# An antibody Fv against a Treponema DUF1871 family protein

The surface this antibody covers on its target, a DUF1871 family protein from Treponema, consists of two loops and their neighbouring helices. It mixes nonpolar side chains with acidic groups and exposed backbone.

Target: MKVNHKLKEEINDILSEWNPLDVPAFIASVEYTAYIESIIKAGESIDLLRKYFINLIIEQLGLSYDPSNIEQKNSLEDVIEKVMTVLLENEKLYK

Starting antibody: VH: QVQLVQSGAEVKKPGASVKVSCKASGYTFTSSALHWVRQAPGQGLEWVGWISPNWGKAFYAQKFRGRVTMTRDTSISTAYMELSRLRSDDTAVYYCARDPNPKSGEDNYDFPWGRGTLVTVSS VL: QAVLTQPPSVSGAPGQRVTISCTGSSSNINSTSYVHWYQQLPGTAPKLLIYETNKRPSGVPDRFSGSKSGTSASLAITGLQAEDEADYYCQSFDISLNAYVFGGGTQLTVL

Numbering is sequential along each chain. Antibody residues are labelled heavy or light, and unlabelled residues belong to the target. All structures and outcomes here are computed rather than measured, and real binding may differ. Each variant is built on and compared with the reference, the best design up to that point.

## Heavy N54L

Computed binding goes up sharply with heavy N54L. In CDR-H2, both the asparagine and the leucine lie against Glu71 and Gln72 and hydrogen-bond to Gln72 through their backbone. The partners are unchanged, so the gain may come from leucine fitting better against the methylene groups of these polar side chains. This variant becomes the reference.

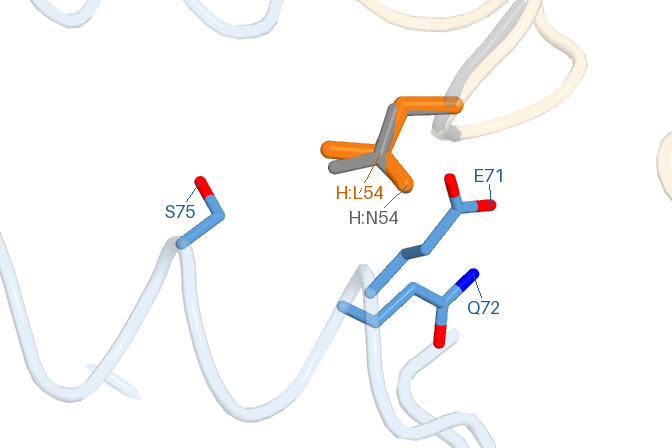
Heavy N54L beside Glu71, Gln72 and Ser75, with the old side chain gray, the new one orange and target residues blue. Dashes in these pictures mark polar contacts in a single prediction; some don't hold up in repeat predictions, and the text doesn't count them.

## Heavy S52Y

The heavy S52Y variant is expected to be a much weaker binder. The CDR-H2 serine hydrogen-bonds to Asp22 and the Pro20 backbone, whereas tyrosine only rests against them. Heavy Ala33, heavy Lys57 and heavy Phe59 also lose contacts, suggesting that the ring pries open a close fit. Serine stays.

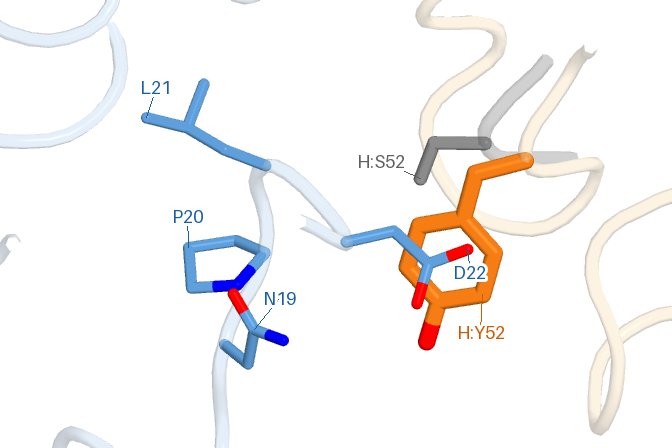
Heavy S52Y with Asn19, Pro20, Leu21 and Asp22.

## Heavy S104P

Heavy S104P leaves computed binding about level. Serine and proline alike only graze Glu17 from CDR-H3, so there is apparently little here for a more rigid residue to disturb. The reference stands.

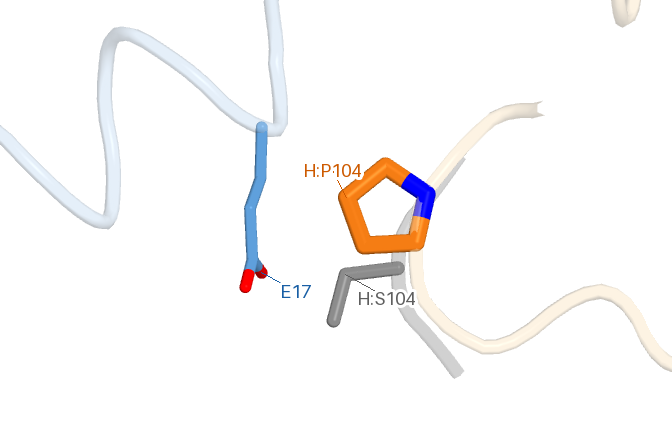
Heavy S104P near Glu17.

## Light E52I

With light E52I, computed binding hardly moves. The CDR-L2 glutamate brushes Ala25, and isoleucine finds no lasting partner. Elsewhere, the hydrogen bond from heavy Lys57 to the Leu61 backbone disappears at no evident cost. The mutation is not kept.

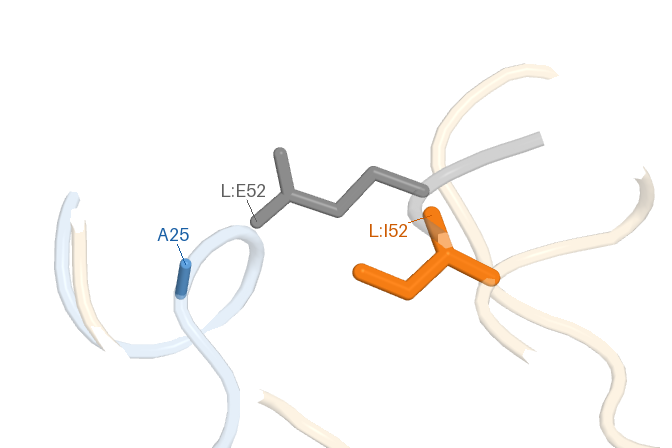
Light E52I near Ala25.

## Heavy K57L

Computed binding goes down with heavy K57L. Leucine preserves this CDR-H2 position's contact with Leu63 but cannot donate lysine's hydrogen bond to the Leu61 backbone. Heavy Ser52 also loses its bond to Pro20, and heavy Phe59 leaves Leu21. The previous variant tolerates losing the Leu61 bond, so that alone is an unlikely cause; a slender side chain with a polar tip may simply fit better. Lysine is retained.

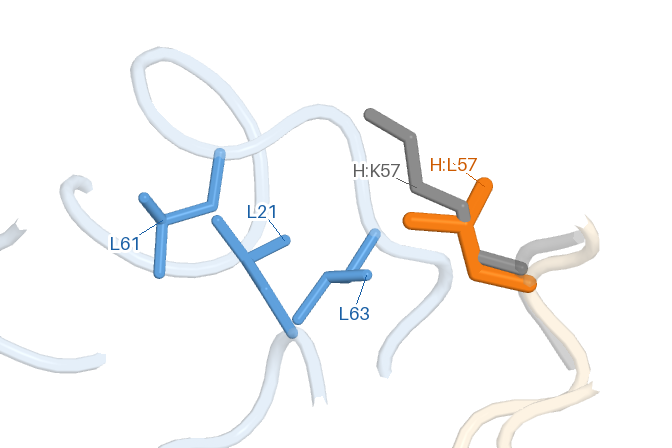
Heavy K57L with Leu21, Leu61 and Leu63.

## Heavy W50N

The heavy W50N variant is expected to bind about as well as the reference. The CDR-H2 tryptophan covers Asp22 and Val23, while asparagine makes no stable contact. The Pro20 and Leu61 hydrogen bonds and the heavy Phe59 contact vanish, just as with heavy K57L. Here, however, heavy Lys57 meets Leu21 and light Ile95 meets Phe26, which may compensate. Tryptophan remains.

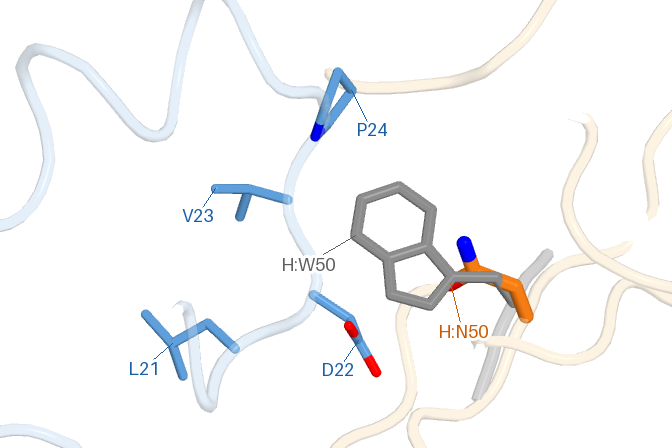
Heavy W50N with Leu21, Asp22, Val23 and Pro24.

## Heavy S104H

Computed binding is essentially unchanged by heavy S104H. Histidine settles against Glu17, which serine only skims, but fuller contact at this edge seems to add little. The reference keeps serine.

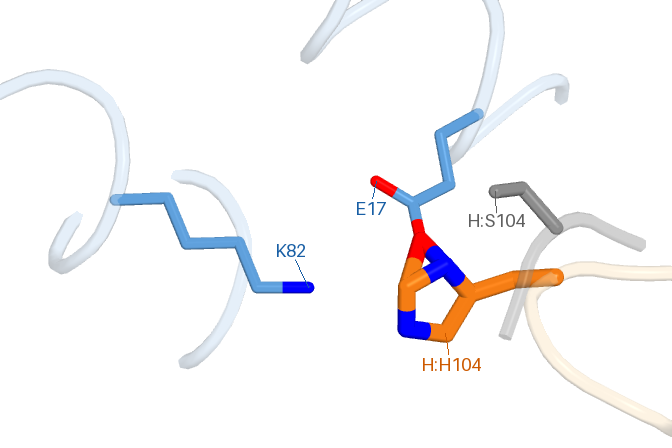
Heavy S104H with Glu17 and Lys82.

## Heavy A33Y

Heavy A33Y sends computed binding far down. The CDR-H1 alanine sets its methyl group against Asp22, where a phenol ring probably has too little room. The variant cannot be placed reliably on the target, so its contacts are unknown. Alanine stays.

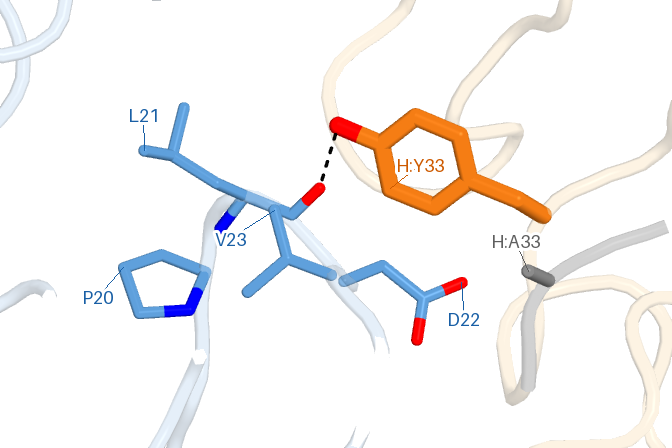
Heavy A33Y with Pro20, Leu21, Asp22 and Val23.

## Heavy W55A

A much weaker binder is expected from heavy W55A. This CDR-H2 tryptophan spans Pro20, Ile57, Leu63, Tyr65 and Gln72, a largely hydrophobic patch joining both target loops. No dependable arrangement emerges for the variant, but a methyl group presumably cannot cover what the indole does. The mutation is dropped.

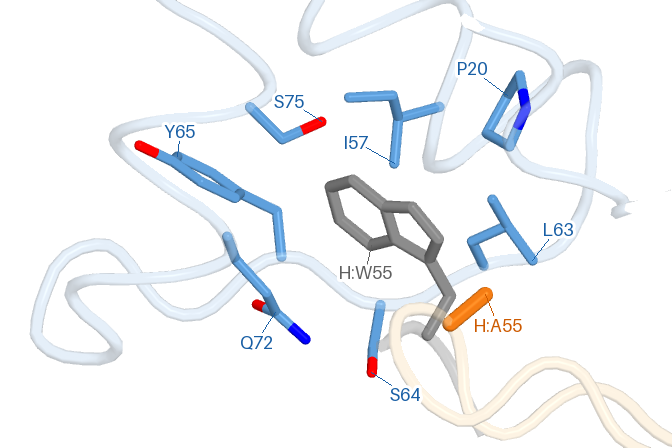
Heavy W55A laid onto the reference pose, with Pro20, Ile57, Leu63, Tyr65 and Gln72.

## Heavy K57W

With heavy K57W, computed binding goes down steeply. Lysine lies along Leu63 and reaches the Leu61 backbone, while the tryptophan variant's placement is too uncertain to assign contacts. Taken with heavy K57L, this suggests that branched or bulky hydrophobic groups suit the site less than a flexible, charged one. Lysine again stays.

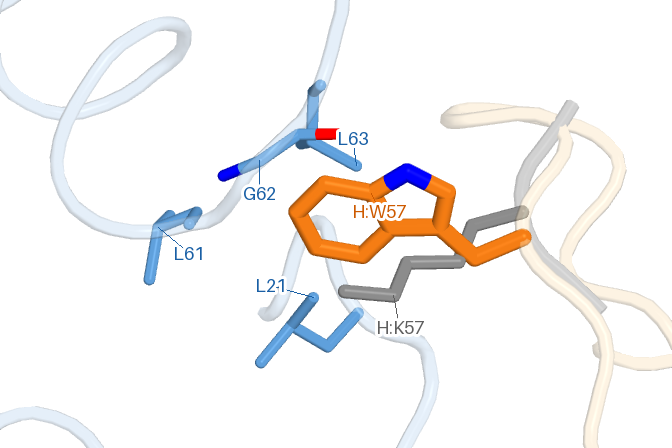
Heavy K57W laid onto the reference pose, with Leu21, Leu61, Gly62 and Leu63.

## Light N98Y

The light N98Y variant is expected to be a stronger binder. The CDR-L3 asparagine has no consistent partner, whereas tyrosine hydrogen-bonds to Glu31, probably because its ring carries a donor far enough to meet the carboxylate. Heavy Trp50 also gains a bond to the Leu21 backbone, while heavy Lys57 loses its bond to Leu61. This variant is the new reference.

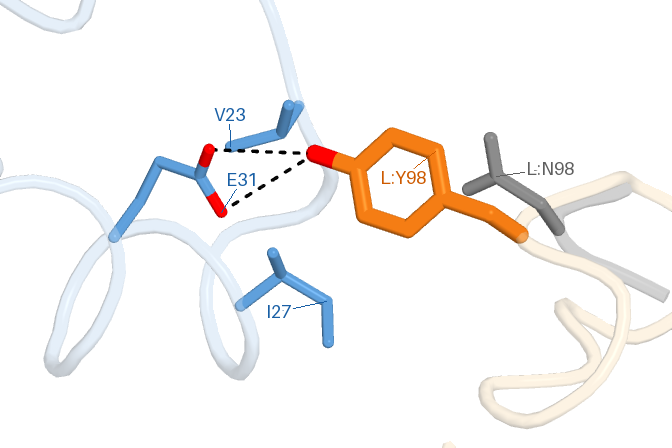
Light N98Y with Val23, Ile27 and Glu31.

## Heavy S32G

Computed binding goes up with heavy S32G. Serine and glycine both make only glancing contact with Asp22, so the contacts do not explain the gain. Glycine may let CDR-H1 adopt a more favorable backbone shape. The mutation is carried forward.

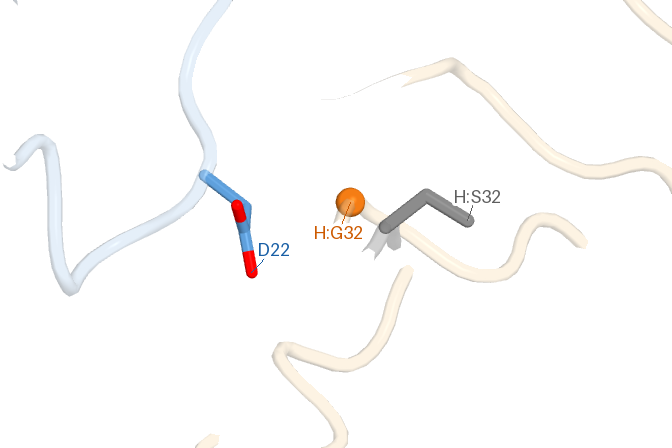
Heavy S32G near Asp22.

## Heavy T30K

Heavy T30K is expected to give a weaker binder. The CDR-H1 threonine touches Glu71 and hydrogen-bonds to it; lysine keeps the contact but trades that bond for a salt bridge. The charge pair may not repay the cost of desolvating and ordering a long side chain. Threonine is kept.

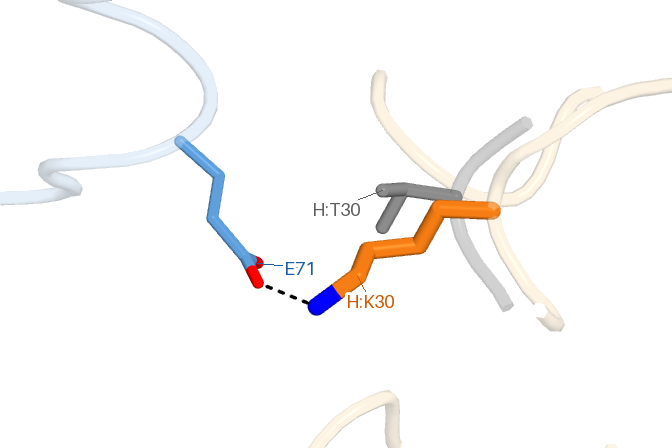
Heavy T30K beside Glu71.

## Heavy A33Y next to heavy Gly32

On the updated reference, heavy A33Y again takes computed binding far down. Tyrosine contacts Asp22 as alanine does, but heavy Trp50 loses its packing against Asp22 and its bond to the Leu21 backbone, and heavy Ser52 loses its bond to Pro20. New contacts from light Ile95 to Ile27 and light Tyr98 to Val23 do not make up the difference. The ring appears to displace CDR-H2 from the target loop, and alanine is retained.

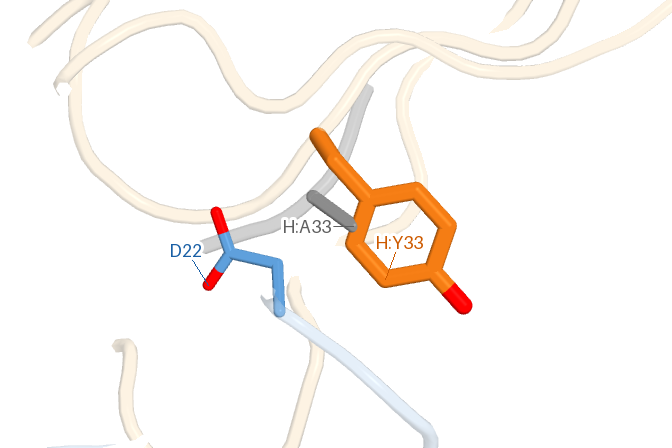
Heavy A33Y beside Asp22.

## Light S33W

Computed binding holds roughly steady with light S33W. The CDR-L1 serine touches Phe26, and tryptophan extends the contact to Ile27. The site evidently has room for bulk without rewarding it, and the mutation is not adopted.

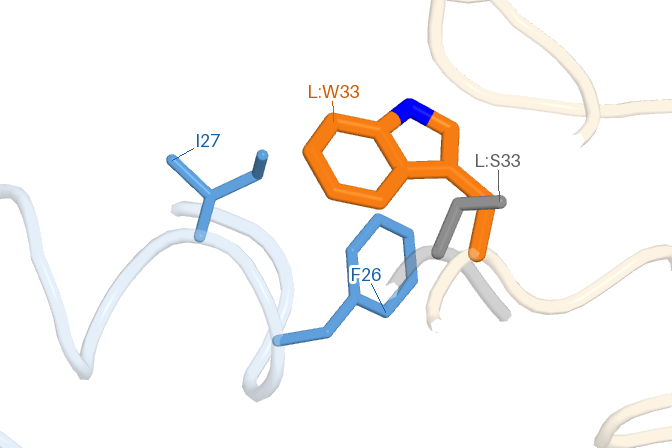
Light S33W with Phe26 and Ile27.

## Heavy N54L, heavy S32G and light N98Y together

The best design of the series carries these three mutations and is expected to be a much stronger binder than the start. Its interface is predicted with confidence.

Final antibody: VH: QVQLVQSGAEVKKPGASVKVSCKASGYTFTSGALHWVRQAPGQGLEWVGWISPLWGKAFYAQKFRGRVTMTRDTSISTAYMELSRLRSDDTAVYYCARDPNPKSGEDNYDFPWGRGTLVTVSS VL: QAVLTQPPSVSGAPGQRVTISCTGSSSNINSTSYVHWYQQLPGTAPKLLIYETNKRPSGVPDRFSGSKSGTSASLAITGLQAEDEADYYCQSFDISLYAYVFGGGTQLTVL

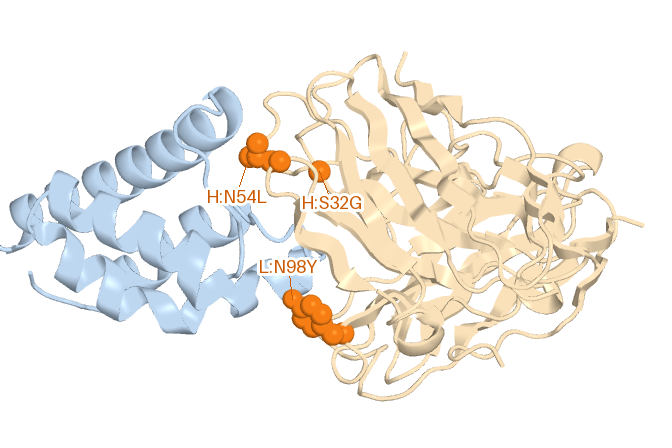
The whole final complex, with the target pale blue, the antibody pale orange and side chains that differ from the start as orange spheres.

## What the target wants from a binder

The predictions favor an interface centred on CDR-H2. They call for a broad aromatic side chain, heavy Trp55, on the patch around Pro20 and Leu63, and an aliphatic one, heavy Leu54, against Glu71 and Gln72. Near Asp22 they prefer small residues: heavy Gly32, heavy Ala33 and the hydrogen-bonding heavy Ser52. Around this core they favor heavy Thr30 at Glu71, flexible heavy Lys57 along Leu63, and a long-reaching donor, light Tyr98, at Glu31.

The changes to avoid are large rings at heavy 33 or 52, truncation of heavy Trp55, hydrophobic replacements for heavy Lys57, and lysine at heavy 30 despite its complementary charge. The mutations tried at heavy 50, heavy 104, light 33 and light 52 scarcely alter computed binding, so a contact gained or lost is not by itself a guide to a better design.